# Substitutions in a minibinder against an SMI1/KNR4 family protein

The target was an SMI1/KNR4 family protein from Gammaproteobacteria.

Target sequence: MKNIIQLWEDGLLPIKDAIYFSNGKSFLCKIVPYPTPCIEKNGDFDFSAFYEENKDEVTDIDKFREVKLANNCYCCIGEGSYGSEGFIAYLDGNKKLVWVLYSEESNPFINVSEYMADIIIVESSSNIRLRININNPVDLELAL

Starting binder sequence: MSEKQERREKLLKRREKRLERRKKDLKDYAELVKKSGGKGLEALKGMAFFLNDFMQRFEKKKNQ

The two are predicted to dock like this:
């Protein structure tokens, strides 16, 4: 049985809108792109149970950018296989996964910048902008 | 057929279903805008931009 770290190292992510943590915990988080962008947060999610029943529900990812943050960790962004997907990954100082957000419908994430200490702004190709605290990503918000 | 090839075919089918759903969503929202006398036009423009961006990314993936 693969965990999220093994999937990430294989260049794969589960096709289920969530934030996946390297410790195996996951939090349901869906970016709804239209008619008015919003974020739906639906609590804890059991990735192991989902993957056991949905082993073929994975996408290949393409990494667009990896930026080094002021804390010497990394943020990596990109897309999935079919053009509507995006991901945002936070990596430790050894570039090992700490958490990854997968969105099936945001379109790809193409820009990332460090707005202030521990806060990144990530922008999709469709102009969806997110403000994320890298130490508490479940509190992500749409940015203006 | 290899596991990677099977995954690719499945994902292409997902893309086609996504495209059809987004076209339908845009059409349905356009009718709501018409019935309201133009209310929601900015959201409709956003949806059209979103669909066009998606379509352009599909063409890039198909050519890779």
């Amino acid at each position: 049985m693969k965990n999220i770290i093994q999937l990430w190292e294989d260049g794969l992510l589960p096709i289920k809108d969530a934030i996946y943590f390297s410790n195996g915990k996951s939090f349901l988080c869906k970016i709804v792109p239209y008619p008015t962008p919003c974020i739906e947060k639906n609590g804890d999610f059991d990735f192991s149970a989902f993957y056991e029943e949905n082993k073929d529900e994975v996408t290949d990812i393409d990494k667009f950018r990896e930026v080094k943050l002021a804390n010497n960790c990394y943020c990596c962004i990109g897309e999935g296989s079919y053009g509507s997907e995006g991901f945002i990954a936070y990596l430790d100082g050894n570039k090992k996964l700490v958490w990854v957000l997968y969105s099936e419908e945001s379109n790809p994430f193409i820009n990332v910048s460090e707005y202030m200490a521990d806060i990144i702004i990530v922008e999709s190709s469709s102009n969806i902008r997110l403000r994320i605290n890298i130490n508490n990503p479940v509190d992500l918000e749409l940015a203006l | 057929m290899s596991e990677k090839q099977e995954r690719r075919e499945k994902l292409l089918k997902r893309r086609e279903k996504r495209l059809e759903r987004r076209k339908k969503d845009l059409k349905d929202y356009a009718e709501l805008v018409k019935k309201s006398g133009g209310k929601g036009l900015e959201a409709l423009k956003g949806m059209a931009f979103f669909l066009n961006d998606f379509m352009q990314r599909f063409e890039k993936k198909k050519n890779q």

All structures and binding effects described here were computed, and none was measured.

## Helix 2 and the far end of helix 1

The first variant changed Arg57 to Lys in binder helix 2, where the arginine lay against target Pro108 and hydrogen-bonded to target Ser125. Engagement with the target was predicted to weaken, and the starting design was kept. The lysine touched target Gly83 and Pro108 but made no bond to Ser125. Since the charge was unchanged, the reach and hydrogen-bonding geometry of the guanidinium group probably mattered here.

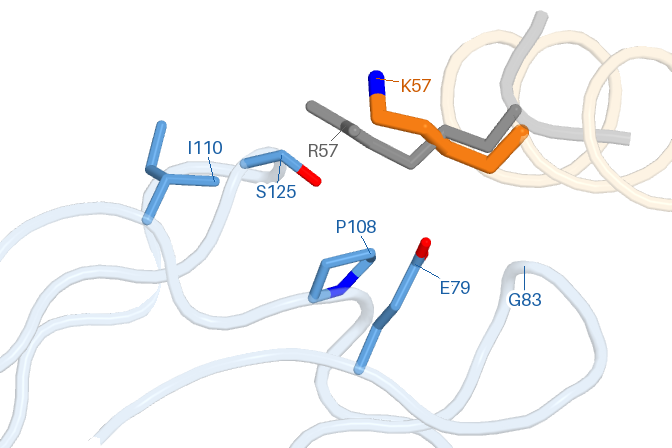
Binder Arg57 to Lys, with the old side chain in gray, the new one in orange, and target residues including Gly83, Pro108 and Ser125 in blue. Each close-up shows one of several predicted models, with close polar atoms joined by dashes; the description keeps to bonds found in a majority of the models.

Tyr29 to Pro replaced a residue of binder helix 1 that rested on target Pro35. Should the binder carry this substitution, its affinity was expected to fall far below that of the starting design. The proline made no lasting contact with the target, and binder Ala43 also lost its hold on Pro35. Aromatic rings stack well on proline, so the loss of the tyrosine ring may have compounded the strain of placing a proline in a helix.

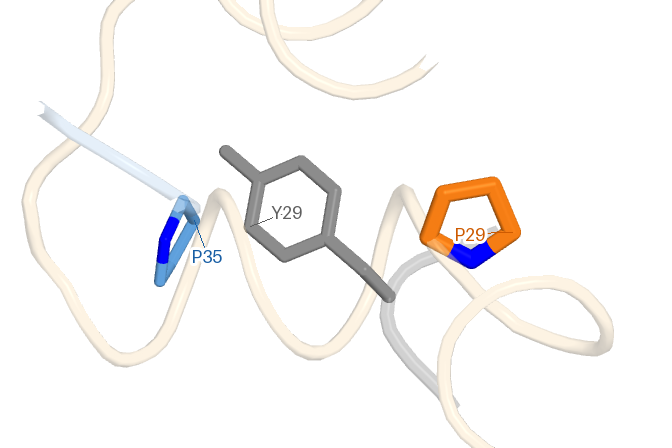
Binder Tyr29 to Pro, beside target Pro35.

In helix 2, Phe54 to Ala removed a ring that lay against Gly83 and Ser84 in a target loop. With alanine in place, predicted binding was stronger than for the starting design, and this variant became the best design so far. Ala54 only grazed target Ser84 and Asn107, while binder Leu11 and Leu12 gained contacts with target Ile15 and Tyr82, respectively. A glycine and a serine offer a large ring little nonpolar surface, and the smaller residue may have let the helices settle more favorably.

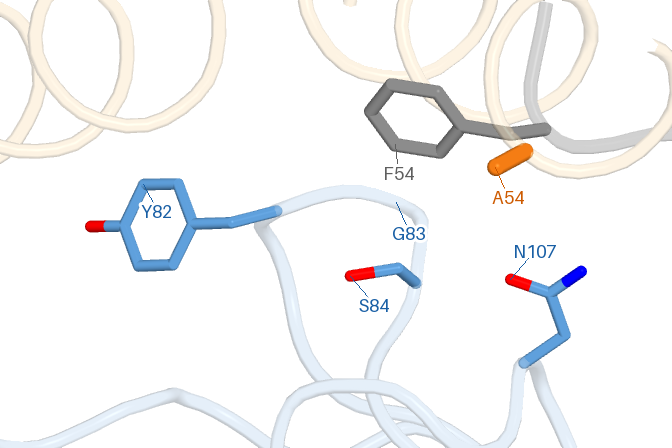
Binder Phe54 to Ala, with target Gly83, Ser84 and Asn107.

## Polar and nonpolar contacts along both helices

Arg8 to Met altered a helix 1 residue that only brushed target Ser81 and Tyr82. The modelled binder was much looser than the best design so far. Methionine made similarly marginal contact, with target Asp60 and Tyr82, and binder Arg22 lost a hydrogen bond to target Tyr34. These contacts did not explain so large an effect, although removing a positive charge near an acidic surface may have contributed.

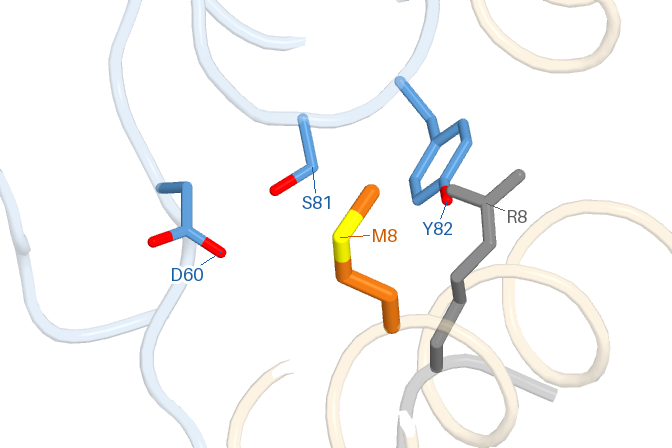
Binder Arg8 to Met, near target Asp60, Ser81 and Tyr82.

The next variant changed Asp53 to Leu in helix 2, where the aspartate hydrogen-bonded to target Asn107 and Ser125. The predicted interaction lost considerable strength against the best design so far. The binder could not be placed reliably on the target, so no new contacts could be assigned. Leucine has a similar branched shape but cannot hydrogen-bond through its side chain, which suggested that this site needed a polar partner.

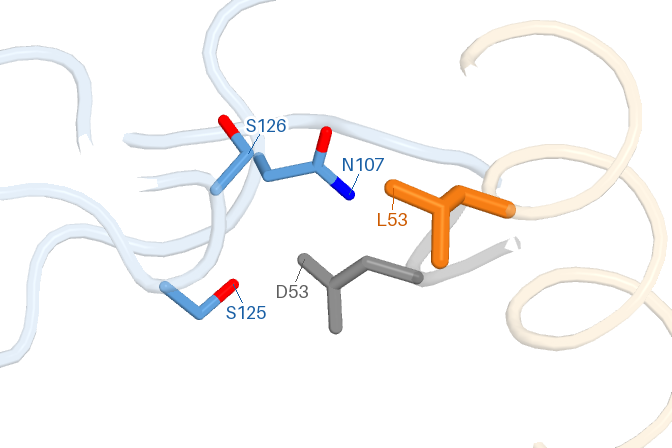
Binder Asp53 to Leu, with target Asn107, Ser125 and Ser126.

Met47 to Asp replaced a helix 2 side chain that covered target Tyr34 and Pro35. Engagement with the target was predicted to fade sharply. No dependable model of the complex emerged. A short, charged side chain would be costly to bury against these two rings and probably could not replace the nonpolar packing of methionine.

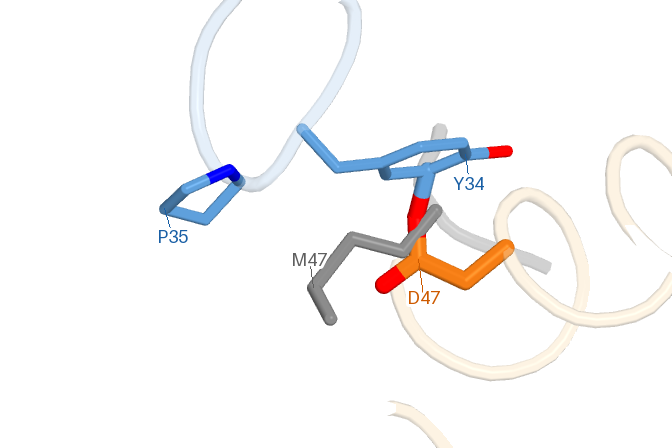
Binder Met47 to Asp, beside target Tyr34 and Pro35.

## The basic face of helix 1

Arg15 to Lys changed a binder residue that, in the Ala54 background, hydrogen-bonded to target Ser84 and held target Glu104 through both a salt bridge and a backbone hydrogen bond. With lysine at this position, affinity was expected to drop far below that of the best design so far. Lys15 lay against target Tyr82 and made none of those polar contacts, and binder Leu11 parted from target Ile15. One possible cost was keeping a long, charged side chain in the interface without a partner for its charge.

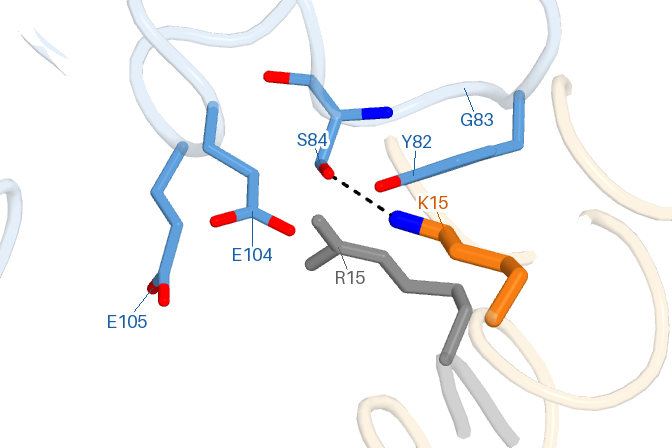
Binder Arg15 to Lys, with target Tyr82, Ser84 and Glu104.

Near the binder's N terminus, Arg7 to Gln replaced a side chain that ran along target Asp56 and Val58. With glutamine in place, computed binding was far weaker than for the best design so far. The glutamine scarcely reached either residue. Being shorter and neutral, it probably gave up both packing and attraction to this acidic stretch of the target.

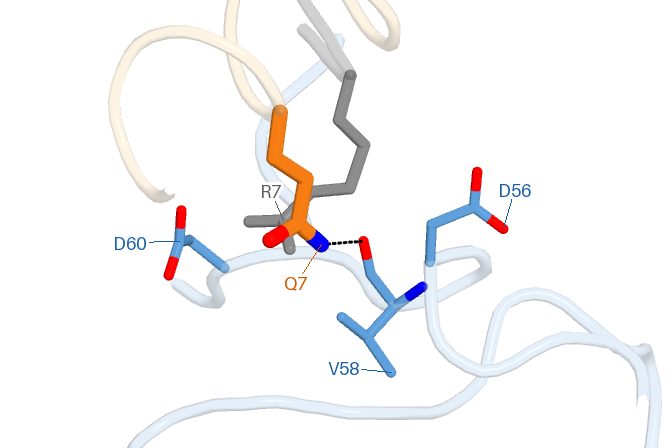
Binder Arg7 to Gln, near target Asp56, Val58 and Asp60.

Arg14 to Tyr replaced the binder residue that formed a salt bridge with target Glu57. This variant was predicted to bind much more loosely than the best design so far, and its position on the target was uncertain. Tyrosine cannot supply the positive charge, and its rigid ring may also have fitted poorly where a flexible chain had been.

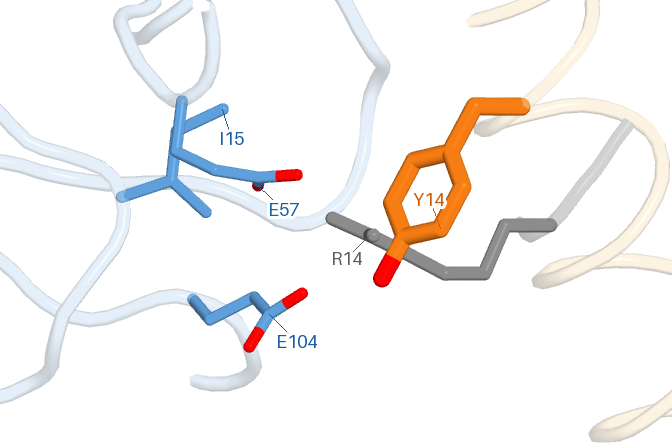
Binder Arg14 to Tyr, with target Ile15, Glu57 and Glu104.

## The target surfaces around Tyr34, Asn107 and Glu79

One variant combined Phe50 to Ile with Asp53 to Ser in helix 2. Phe50 sat among target Pro33, Tyr34, Glu105, Asn107 and Ser126, while Asp53 hydrogen-bonded to target Asn107 and Ser125. The computed interaction was greatly weakened relative to the best design so far, and no trustworthy arrangement of the complex was obtained. Branched isoleucine may have fitted a flat ring's site poorly, and serine may have been too short to link both partners, but the two effects could not be separated.

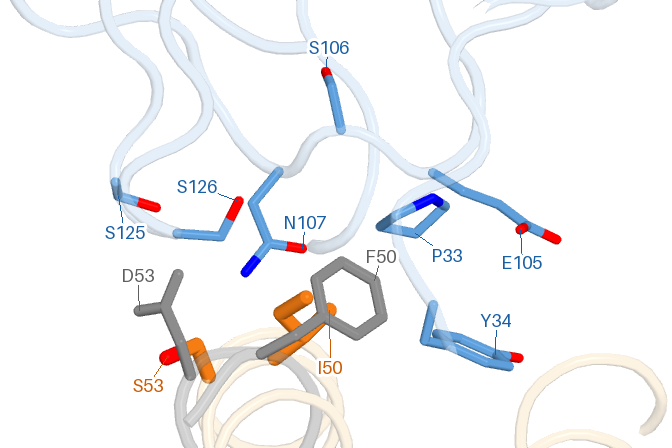
Binder Phe50 to Ile and Asp53 to Ser, with target Pro33, Tyr34, Asn107, Ser125 and Ser126.

In helix 1, Asp25 to Trp replaced a hydrogen-bond partner of target Tyr34. Engagement was predicted to decline relative to the best design so far. The tryptophan reached target Pro35, but the bond to Tyr34 was gone. The added nonpolar contact apparently did not make up for exchanging a small polar residue for a bulky one.

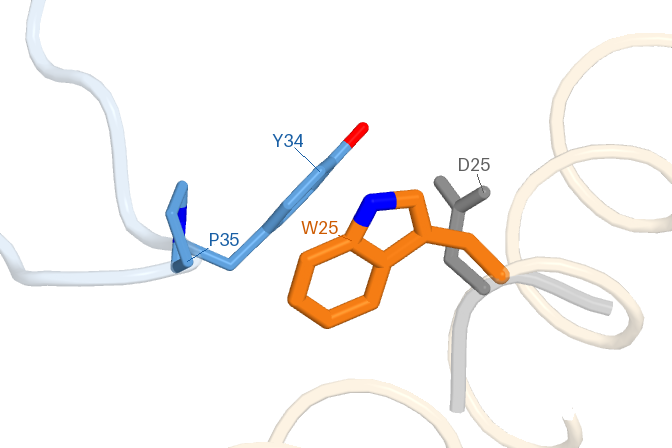
Binder Asp25 to Trp, beside target Tyr34 and Pro35.

Lys61 to Arg was made near the end of helix 2. The lysine formed salt bridges with target Asp62 and Glu79, touched target Ser81 and hydrogen-bonded to the backbone of target Gly80. For a binder carrying arginine here, affinity was expected to fall steeply. Arg61 kept both salt bridges but lost the Gly80 bond and the close packing against Glu79, suggesting that the compact amino group of lysine fitted this site better than a broad guanidinium group.

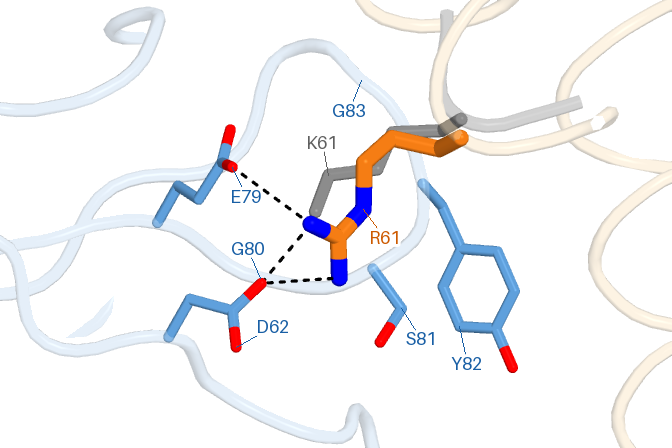
Binder Lys61 to Arg, with target Asp62, Glu79, Gly80 and Ser81.

The next variant paired Lys10 to Arg in helix 1 with Phe50 to His in helix 2. Lys10 had only slight contact with target Asp56 and Glu57, whereas Phe50 filled the site between target Tyr34, Asn107 and Ser126. With both in place, predicted binding was stronger than for the best design so far, and both were carried forward alongside Ala54.

Arg10 formed a salt bridge with target Asp56. His50 retained most of the ring packing and added hydrogen bonds to target Ser126 and the backbone of target Glu105, although binder Asp25 lost its bond to target Tyr34. A polar ring plausibly suited this partly polar site, but neither substitution was tested alone, so the gain could not be assigned to either.

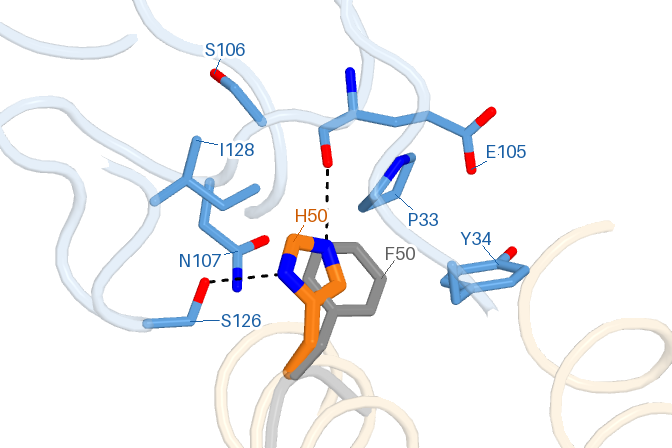
Binder Phe50 to His, among target Pro33, Tyr34, Glu105, Asn107 and Ser126.

## The target's Tyr82 loop and its acidic neighbors

Ala54 to Phe restored the original helix 2 residue where alanine lightly touched target Gly83, Ser84 and Asn107. The modelled binder was looser than the best design so far, so Ala54 stayed. The ring again lay on Gly83 and Ser84, and binder Arg8 gained bonds to target Tyr82, but binder Arg7 and Arg15 lost contacts with target Asp56 and Ser84, respectively. Alanine was thus favored in two backgrounds, consistent with limited room beside this loop.

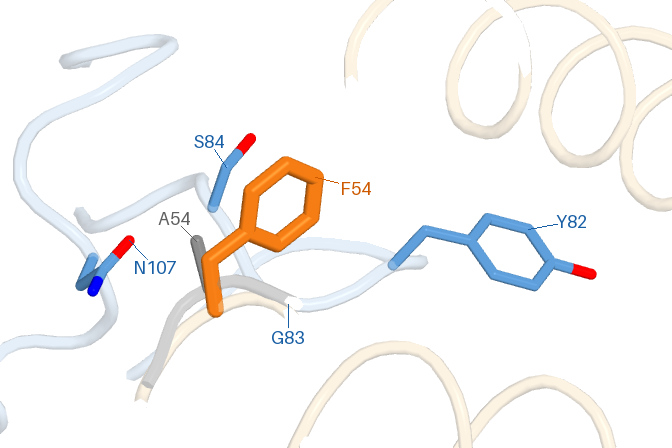
Binder Ala54 to Phe, with target Tyr82, Gly83 and Ser84.

Arg15 to Ala shortened a helix 1 side chain that leaned on target Tyr82 and bonded to target Ser84 and Glu104. The predicted interaction gained strength over the best design so far, and the substitution was retained. Ala15 kept only the Tyr82 contact, while binder Arg8 gained a hydrogen bond to that tyrosine and binder Arg10 and Leu11 settled against target Asp56 and Thr59, respectively. The arginine's polar bonds therefore appeared dispensable. Unlike lysine, alanine may have given them up without leaving bulk or an unpaired charge behind.

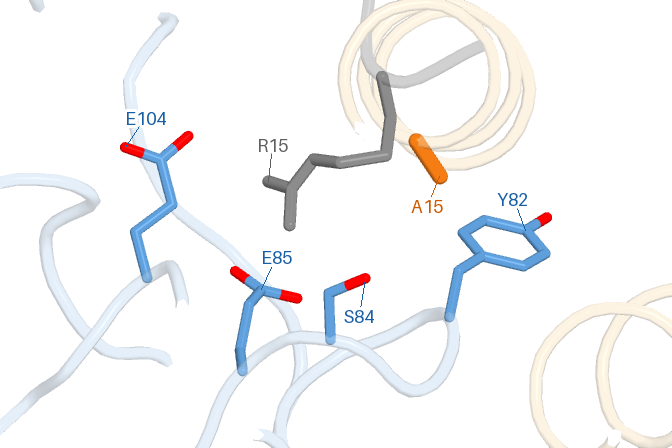
Binder Arg15 to Ala, with target Tyr82, Ser84 and Glu104.

Arg7 to Trp and Ala15 to Glu were introduced together in helix 1, where Arg7 now formed a salt bridge with target Asp60 and Ala15 touched target Tyr82. Engagement was predicted to fall far short of that of the best design so far. Trp7 spread over target Leu12, Val58, Thr59 and Asp60 and bonded to the target backbone, while Glu15 kept the Tyr82 contact and bonded to target Ser84. However, the Asp60 salt bridge disappeared, and binder Arg8 and Leu11 lost contacts. Both substitutions made the binder less positive opposite an acidic surface, which may have outweighed the new contacts, though their separate shares were unknown.

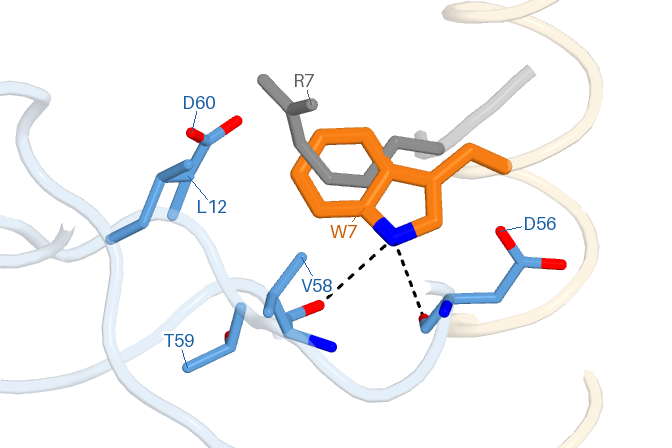
Binder Arg7 to Trp, with target Leu12, Asp56, Val58, Thr59 and Asp60.

Arg18 to Asn replaced a helix 1 residue that lay across target Ser84 and Glu85 and formed salt bridges with target Glu104 and Glu105. Should the binder carry asparagine here, its affinity was expected to fall, so Arg18 was kept. Asn18 made only a hydrogen bond to Glu104, and binder Arg22 lost its bonds to target Glu105 and Asn107. A long, positive side chain probably served this cluster of glutamates better than a short amide.

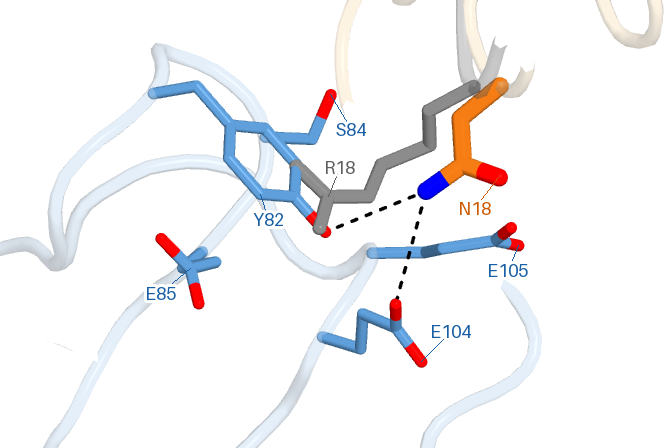
Binder Arg18 to Asn, with target Ser84, Glu85, Glu104 and Glu105.

## The interface as a whole

The best design overall carried Lys10 to Arg, Arg15 to Ala, Phe50 to His and Phe54 to Ala. It was predicted to bind far better than the starting design, and its interface was modelled with confidence.

Final binder sequence: MSEKQERRERLLKRAEKRLERRKKDLKDYAELVKKSGGKGLEALKGMAFHLNDAMQRFEKKKNQ

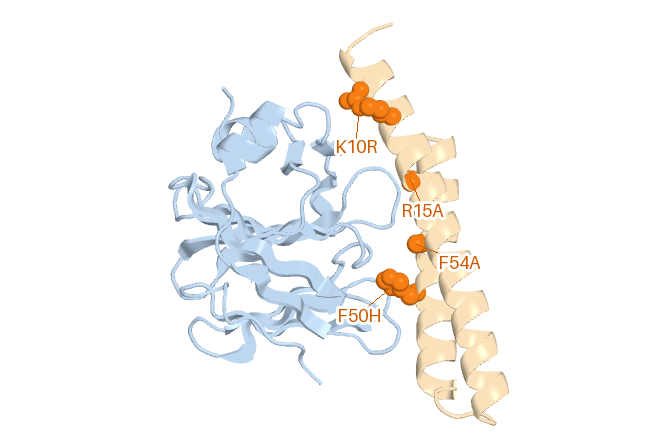
The final complex, with the target in pale blue, the binder in pale orange and the side chains that differ from the start as orange spheres.

The predictions favored a positively charged helix 1 facing the target's acidic residues. Arginine was preferred at binder positions 7, 14 and 18, opposite target Asp60, Glu57, Glu104 and Glu105, and at position 8 beside target Tyr82. Binder Arg10, which paired with target Asp56, was favored together with His50. Beside the target loop from Tyr82 to Ser84, alanine did best among the residues tried at binder positions 15 and 54.

Elsewhere, the models favored aromatic or nonpolar cover for target Pro35 and Tyr34 from binder Tyr29 and Met47, with Asp25 as a small polar neighbor. Around target Asn107, Ser125 and Ser126, they favored a flat ring at binder position 50 and the hydrogen-bonding side chains of Asp53 and Arg57. Binder Lys61 suited the site between target Asp62 and Glu79.

The predictions argued against proline at binder position 29, a negative charge at 47, a nonpolar residue at 53, and bulky rings at 25 or 54. They also discouraged removing the arginines at 7, 8, 14 and 18, and treating lysine and arginine as interchangeable.